# Shaping a nanobody against a DUF3368 protein

Target, a DUF3368 domain-containing protein from uncultured Methanobrevibacter sp.: MKLMDTSSLILFFEHIPEYEFIITFSETGEIMVITPQVEEEYYIKSDPSKFNENYNLEKIINNEIIIKKDSKINSLFENRYFFLGKGEKSIMSLALKYKEQSLDYYCVLDDKDARKIAFKLGLNVKGSIGLLLILKEKGLIEKPKELIEKIRQSEFRISDKILEEFNA

Starting nanobody binder, numbered sequentially along the chain: QVQLQESGGGLVQAGGSLRLSCAASGSSISGDLLDWDRQAPGKQRELVATILTDGSTKYADSVKGRFTISRDNAKNTVYLQMNSLKPEDTAVYYCNALILVSDDTVLDYWGQGTQVTVSS

The two are predicted to dock like this:
Amino acid sequence: MKLMDTSSLILFFEHIPEYEFIITFSETGEIMVITPQVEEEYYIKSDPSKFNENYNLEKIINNEIIIKKDSKINSLFENRYFFLGKGEKSIMSLALKYKEQSLDYYCVLDDKDARKIAFKLGLNVKGSIGLLLILKEKGLIEKPKELIEKIRQSEFRISDKILEEFNA
Amino acid sequence: QVQLQESGGGLVQAGGSLRLSCAASGSSISGDLLDWDRQAPGKQRELVATILTDGSTKYADSVKGRFTISRDNAKNTVYLQMNSLKPEDTAVYYCNALILVSDDTVLDYWGQGTQVTVSS
């Protein structure tokens, strides 16, 4: 399962919507999950003028391509990591529950501090570009150099290391 | 390997001030997630203040406005300025650095702690 953060939804629906990668990723058999807190945060941060009528979060949830799961916020994020965003707290709380149950999951996180904390907690982490690397390795990205250059020209930040891995 | 050494703790009267220092050795802590935590007797360890990767600072509600976290990269040292101290600030104070060394590996370093005691 991939536990999706708001930054990933904005990347896929607003920065690179024409590729419809959420649908492609679902077709590989991967299960994508969001929390109600991520859904709420997405609609607060998203730009409605960029919504595609046929490819948007509402339709993706209604078609069960992304599964919505609620989870109680772990007290660790109320007390120690109170400074994390609501979406990040909800994802990491759900991940801690899945880790306790020995379920297969990844937190999809792009914020450096959120990633460091998730790793400290022993959680499995990927970045949003790491999802695209999965598709690239499966041969499901036609022009990967054009894709990564389009993302570089957007407001989405890519580390030099991840860029090198994508172009390799 | 990073080693963290806290100093500056002691006994102080309520309303007083202390400055804690956390000197790092072994490598630079510039750009890392840096925390001050405390643990009072019979209590769980709690976050006091943090410097985020982007250099912004966050504080627990109980210390906001009284405590200031800062960093001196030239001295490889993190500070906690504690003003208007209260008896409930009595605790062992710990320095923490969280360093991401690869895509999936983080190193979590703690100091040994320094005692702060605030008398009424």

All structures and binding outcomes here are computed predictions, with no measurements behind them.

## The phenylalanine patch and the Lys116 helix

Problem: Is lysine 58 to tyrosine, in CDR2, predicted to let the binder engage the target more strongly?

Solution: No, less strongly, by prediction. Lys58 rests against target Phe83, and the tyrosine reaches Phe82 as well, while binder Leu47 loses Phe83. An aromatic ring seems suited to this patch, so the contacts do not clearly explain the loss. The starting design remains the running best.

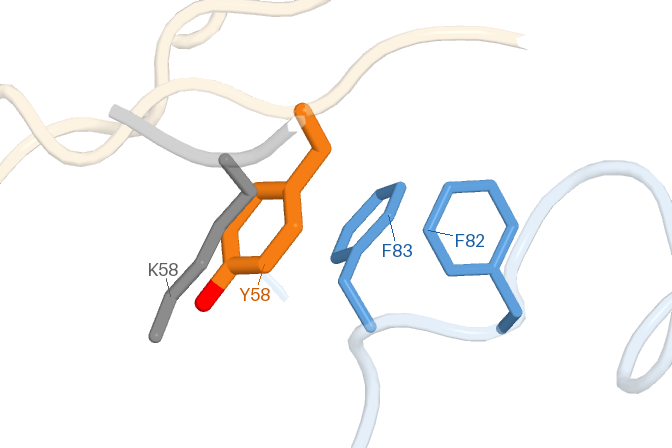
Lysine 58 to tyrosine, with the old side chain gray, the new one orange, and target Phe82 and Phe83 blue. Here and below, any dashes link polar atoms that lie close in one sampled model; a bond that most other predictions lack is treated as absent in the text.

Problem: What would you expect if leucine 33 to isoleucine, lysine 58 to tyrosine and isoleucine 99 to glycine were applied to the binder?

Solution: Stronger binding is expected. In CDR1, Leu33 lies against target Ile117, whereas Ile33 also meets Asp113 and Lys116. In CDR3, Ile99 has no steady contact and Gly99 only grazes target Lys116. Tyr58 again spans both phenylalanines, and binder Asp32 loses its salt bridge to Lys116. Since Tyr58 alone does worse, the gain appears to need one or both of its companions. All three mutations are carried forward.

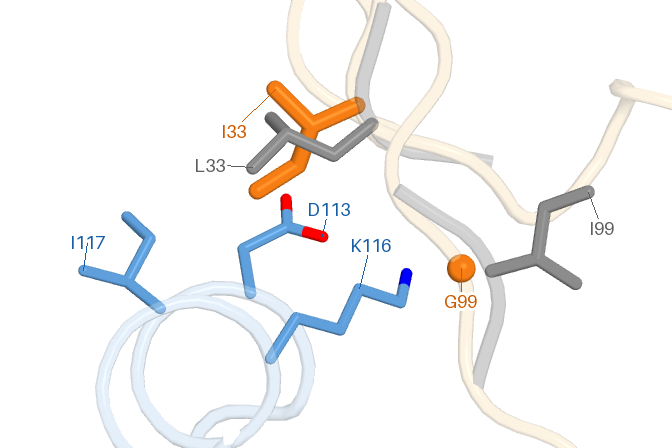
Leucine 33 to isoleucine and isoleucine 99 to glycine, beside target Asp113, Lys116 and Ile117.

Problem: Would a mutant with aspartate 32 to alanine and tyrosine 59 to histidine be expected to bind less well than the running best?

Solution: Yes, weaker binding is predicted. Before and after, binder position 32 only brushes target Lys116, and position 59 only brushes Phe82. These marginal contacts leave the loss unexplained.

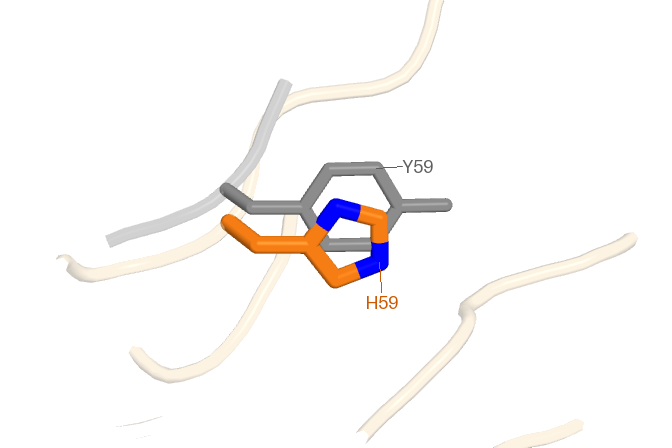
Tyrosine 59 to histidine, with no target residue near enough to draw.

Problem: What is the net effect when the running best takes isoleucine 33 to leucine, tyrosine 58 to isoleucine and aspartate 104 to threonine?

Solution: A net loss in predicted binding. Leu33 keeps target Asp113 and Ile117 but gives up Lys116. In CDR3, Thr104 hardly reaches target Phe119, which Asp104 lies against. Ile58 still meets Phe82 and Phe83. Looser packing along the target helix may contribute, though no single mutation can be blamed.

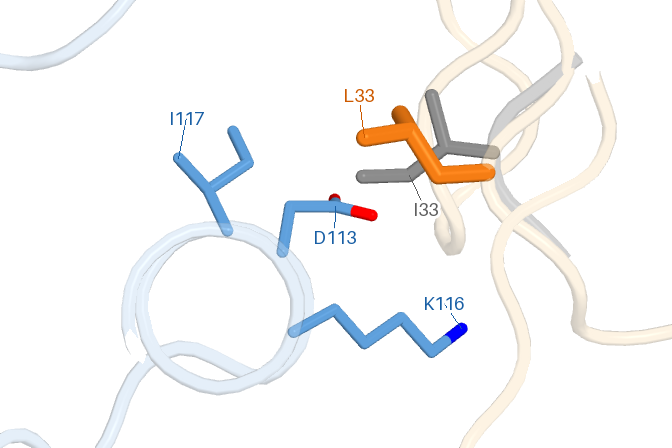
Isoleucine 33 to leucine, beside target Asp113, Lys116 and Ile117.

Problem: What verdict would you give the binder mutations aspartate 32 to asparagine, tyrosine 58 to isoleucine and valine 101 to proline?

Solution: Unfavourable; predicted binding falls sharply. Contacts at the mutated positions look unchanged, but binder Thr50 loses target Phe83 and binder Asp104 loses Phe119. Position 101 has no steady contact either way, yet proline restricts the backbone and might reshape CDR3.

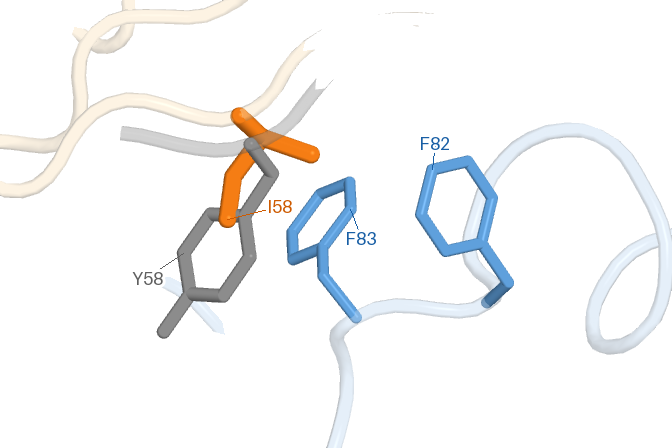
Tyrosine 58 to isoleucine, beside target Phe82 and Phe83.

Problem: Is tyrosine 58 to tryptophan predicted to give the binder a stronger hold?

Solution: No, a far weaker one is predicted. Tyr58 covers target Phe82 and Phe83, while Trp58 keeps only Phe83. The binder's framework residue Leu47 also parts from target Arg80. The larger ring system probably fits this patch poorly, despite offering more aromatic surface.

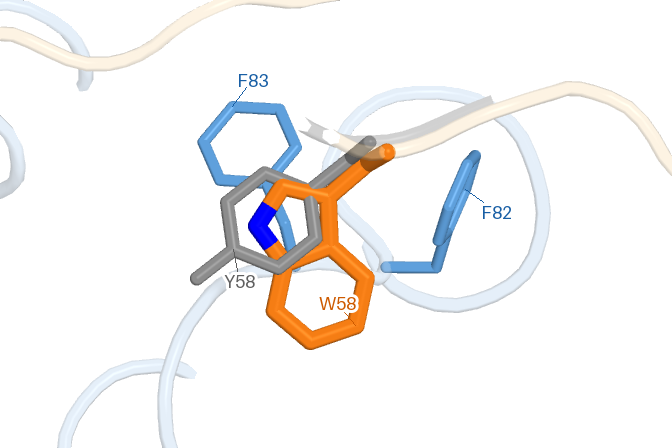
Tyrosine 58 to tryptophan, beside target Phe82 and Phe83.

## The CDR3 tip and the nonpolar contacts

Problem: What would you expect from serine 102 to glycine in the binder's CDR3?

Solution: Stronger binding is the expected result. Ser102 just grazes target Lys161, and Gly102 has no steady contact, so direct contacts do not explain the gain. Glycine permits backbone angles that other residues disfavour, which may help the loop settle. This mutant becomes the running best.

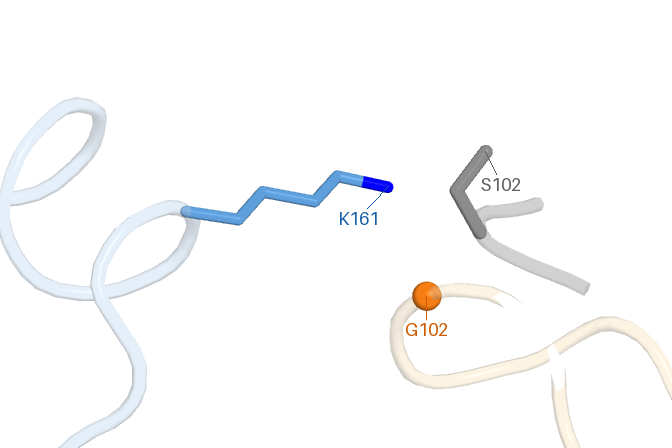
Serine 102 to glycine, near target Lys161.

Problem: Would the isoleucine 33 to arginine mutant be expected to bind less well than the running best?

Solution: Yes, much weaker binding is predicted. Ile33 nestles against target Asp113, Lys116 and Ile117. Arg33 instead lies on target Phe83 and brings its positive charge close to Arg80. Binder Leu98 also loses Ile117, and binder Tyr58 loses Phe82. Repulsion and disrupted packing plausibly outweigh the contacts gained elsewhere.

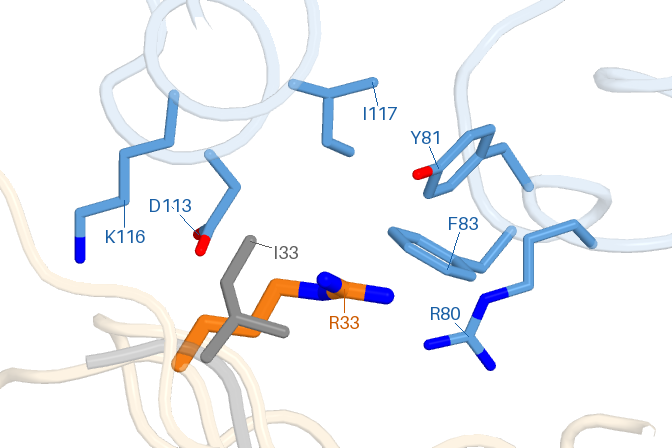
Isoleucine 33 to arginine, among target Arg80, Phe83, Asp113, Lys116 and Ile117.

Problem: What is the net effect of altering the running best by leucine 52 to asparagine and valine 106 to tyrosine?

Solution: A large net loss in predicted binding. In the running best, Leu52 in CDR2 contacts target Phe83, and Val106 in CDR3 contacts Phe119 and Lys120. The mutant cannot be placed reliably on the target, so its contacts are unknown. A polar amide may suit the phenylalanine poorly, or the tyrosine may crowd the helix.

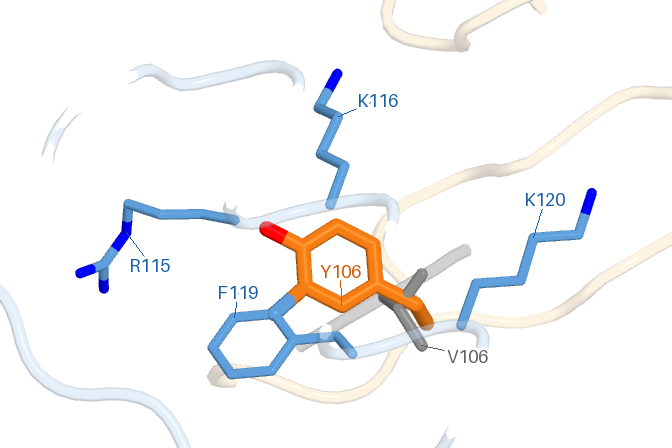
Valine 106 to tyrosine, with target Arg115, Lys116, Phe119 and Lys120.

Problem: What verdict would you give the binder's tyrosine 58 to isoleucine on its own?

Solution: Unfavourable; modelled binding goes down. Like tyrosine, isoleucine touches target Phe82 and Phe83, but binder Leu47 loses Arg80 and binder Thr50 loses Phe83. Hydrophobicity alone seems insufficient here, and a flat ring may seat the neighbouring residues better than a branched chain.

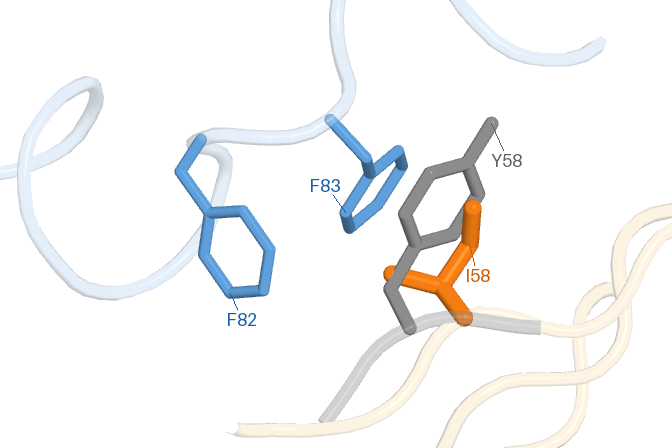
Tyrosine 58 to isoleucine, next to target Phe82 and Phe83.

Problem: Are tyrosine 58 to phenylalanine, aspartate 103 to glutamate and valine 106 to leucine expected to let the binder engage more strongly?

Solution: No, about as strongly, by prediction. Phe58 keeps both target phenylalanines. Glu103 retains the aspartate's backbone hydrogen bond with target Arg115, and trades a hydrogen bond to Ser159 for a salt bridge with Arg115 and contact with Ile162. Leu106 adds target Lys116 to the valine's partners. These conservative mutations may each be neutral or may offset one another, and none is kept.

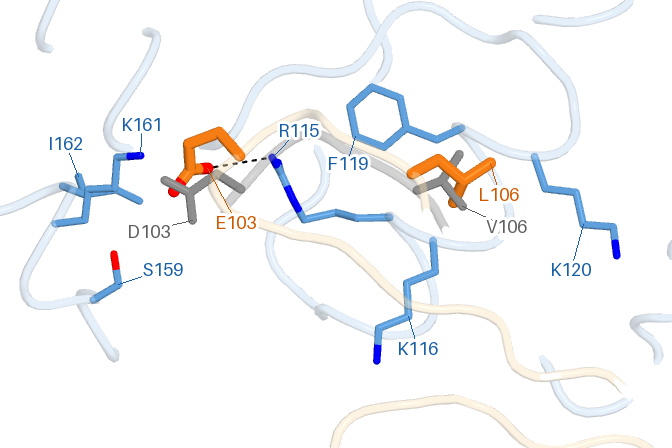
Aspartate 103 to glutamate and valine 106 to leucine, with target Arg115, Lys116, Phe119, Lys120, Ser159 and Ile162.

Problem: What would you expect if the binder received glycine 31 to proline, leucine 100 to serine and valine 106 to isoleucine?

Solution: Weaker binding is expected. Pro31 preserves the glycine's backbone hydrogen bond to target Lys116. Leu100 leans on target Lys116 and Phe119, but the small, polar serine reaches only Lys116. Ile106 keeps Phe119 and exchanges Lys120 for Lys116. Reduced cover of Phe119 is a plausible cause, though this mutant does not isolate it.

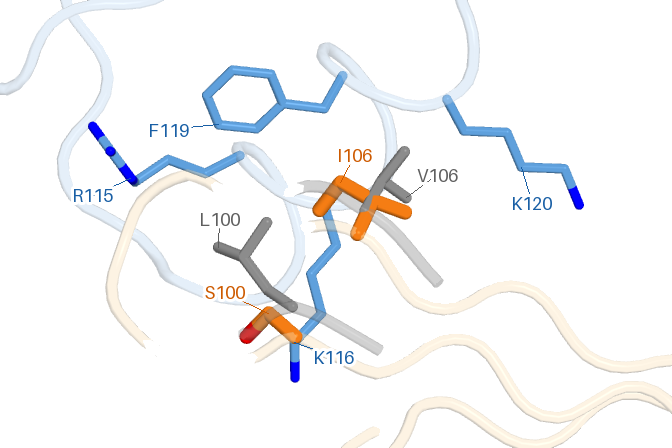
Valine 106 to isoleucine and leucine 100 to serine, with target Arg115, Lys116, Phe119 and Lys120.

## Polar contacts and the interface rim

Problem: Would a mutant with aspartate 32 to tryptophan and threonine 53 to serine be expected to bind less well than the running best?

Solution: No, better binding is predicted. Trp32, like the aspartate, only skims target Lys116. Ser53 in CDR2 keeps the threonine's hydrogen bonds to target Asp113 but not its packing. Elsewhere, binder Asn96 gains a hydrogen bond to target Lys120 as binder Val106 loses touch with it. The contacts do not show which mutation helps, and both join the running best.

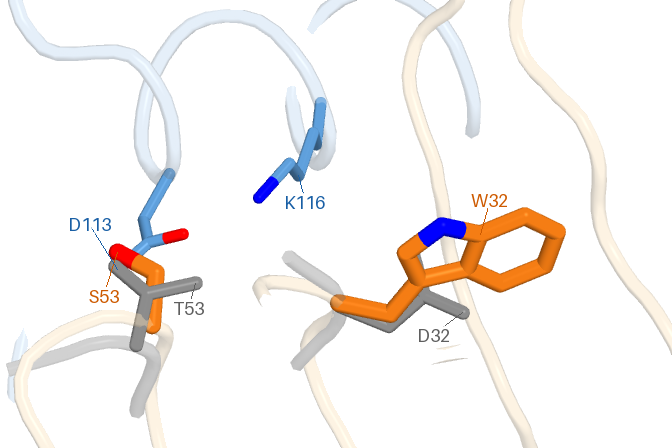
Threonine 53 to serine and aspartate 32 to tryptophan, beside target Asp113 and Lys116.

Problem: What is the net effect when the running best takes tyrosine 59 to aspartate?

Solution: Essentially no net effect is predicted. Either residue makes only glancing contact with target Phe82, suggesting that this CDR2 position contributes little directly. The running best keeps Tyr59.

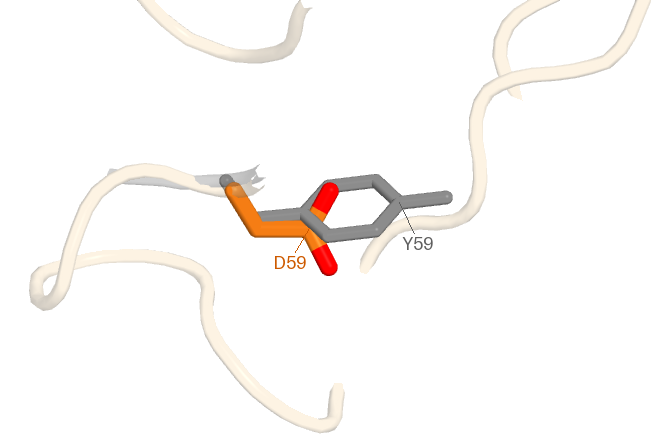
Tyrosine 59 to aspartate, with no target residue close enough to show.

Problem: What verdict would you give the binder mutations leucine 52 to phenylalanine, tyrosine 58 to arginine and aspartate 103 to phenylalanine?

Solution: Unfavourable; predicted binding drops steeply. No dependable model of the complex emerges, so only the old contacts offer clues. The mutations add bulk where Leu52 meets target Phe83 and charge where Tyr58 meets both phenylalanines. They also remove the polar side chain of Asp103, which hydrogen bonds to target Ser159. Any of these could contribute.

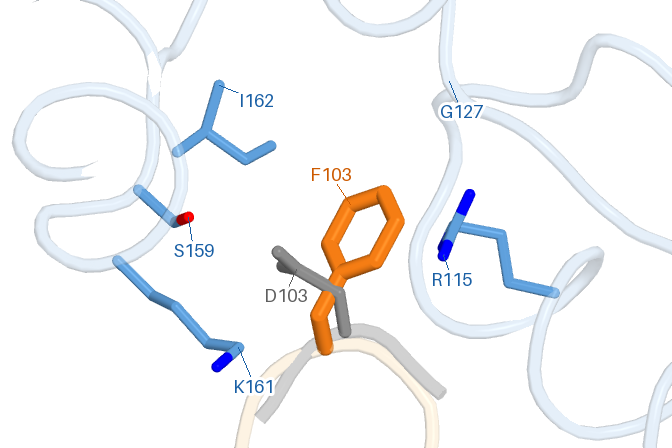
Aspartate 103 to phenylalanine, with target Arg115, Ser159, Lys161 and Ile162.

Problem: Are leucine 100 to asparagine and aspartate 103 to threonine expected to let the binder engage the target more strongly?

Solution: No, much less strongly, by prediction. Asn100 keeps target Lys116 but loses the leucine's contact with Phe119. Thr103 retains the backbone hydrogen bond with target Arg115 but loses the bond to Ser159. Both polar replacements of Leu100 give up Phe119, suggesting a need for a nonpolar side chain, although neither is tested alone.

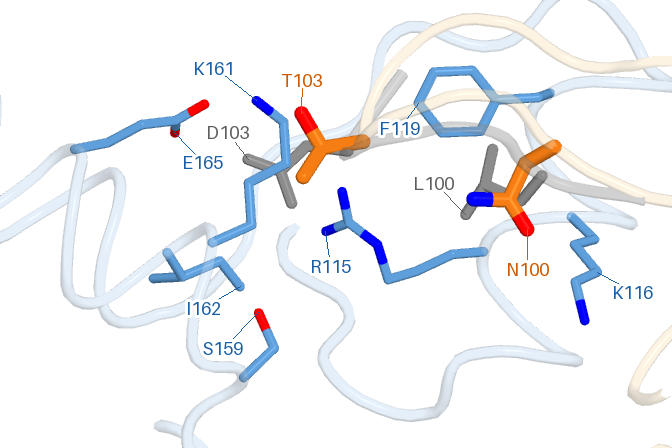
Aspartate 103 to threonine and leucine 100 to asparagine, with target Arg115, Lys116, Phe119 and Ser159.

## The whole interface

The overall best design is predicted to bind far better than the start, and its interface is modelled with confidence. It carries aspartate 32 to tryptophan, leucine 33 to isoleucine, threonine 53 to serine, lysine 58 to tyrosine, isoleucine 99 to glycine and serine 102 to glycine.

Its sequence: QVQLQESGGGLVQAGGSLRLSCAASGSSISGWILDWDRQAPGKQRELVATILSDGSTYYADSVKGRFTISRDNAKNTVYLQMNSLKPEDTAVYYCNALGLVGDDTVLDYWGQGTQVTVSS

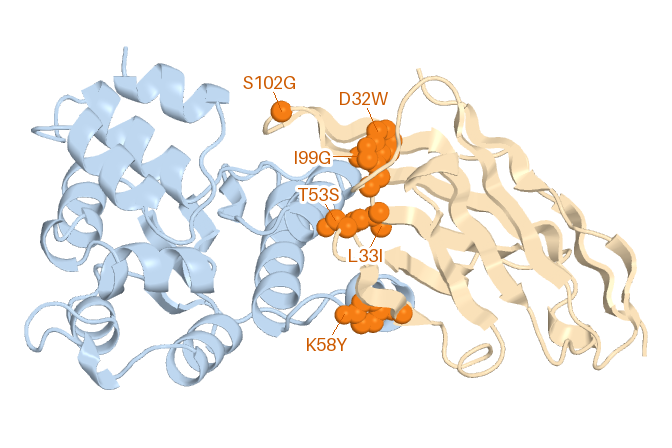
The final complex, with the target pale blue, the binder pale orange and side chains that differ from the start as orange spheres.

The predictions favour moderately sized, largely nonpolar side chains over target Phe82 and Phe83, supplied by binder Leu47, Thr50, Leu52 and Tyr58. At position 58, tyrosine beats isoleucine and tryptophan, and phenylalanine appears tolerated. Context matters, however, since tyrosine loses to lysine in the starting design. Along target Lys116, Ile117, Phe119 and Lys120, the favoured packing is aliphatic, from binder Ile33, Leu98, Leu100 and Val106.

Polar partners surround this packing in the model. Binder Asp35 and Asp37 pair with target Arg80, and binder Asp108 with Lys120, although no mutant tests them. Hydrogen bonds link binder Gly31 to target Lys116, Ser53 to Asp113, Asn96 to Lys120, and Asp103 to Arg115 and Ser159. Glycine is favoured over serine at binder position 102, even without a steady contact.

The predictions argue most directly against arginine at binder position 33 and tryptophan or isoleucine at 58. Less certainly, because the mutations come in groups, they discourage polar residues at 100, proline at 101, a bulky ring at 106, replacing Leu52 and removing the acid at 103.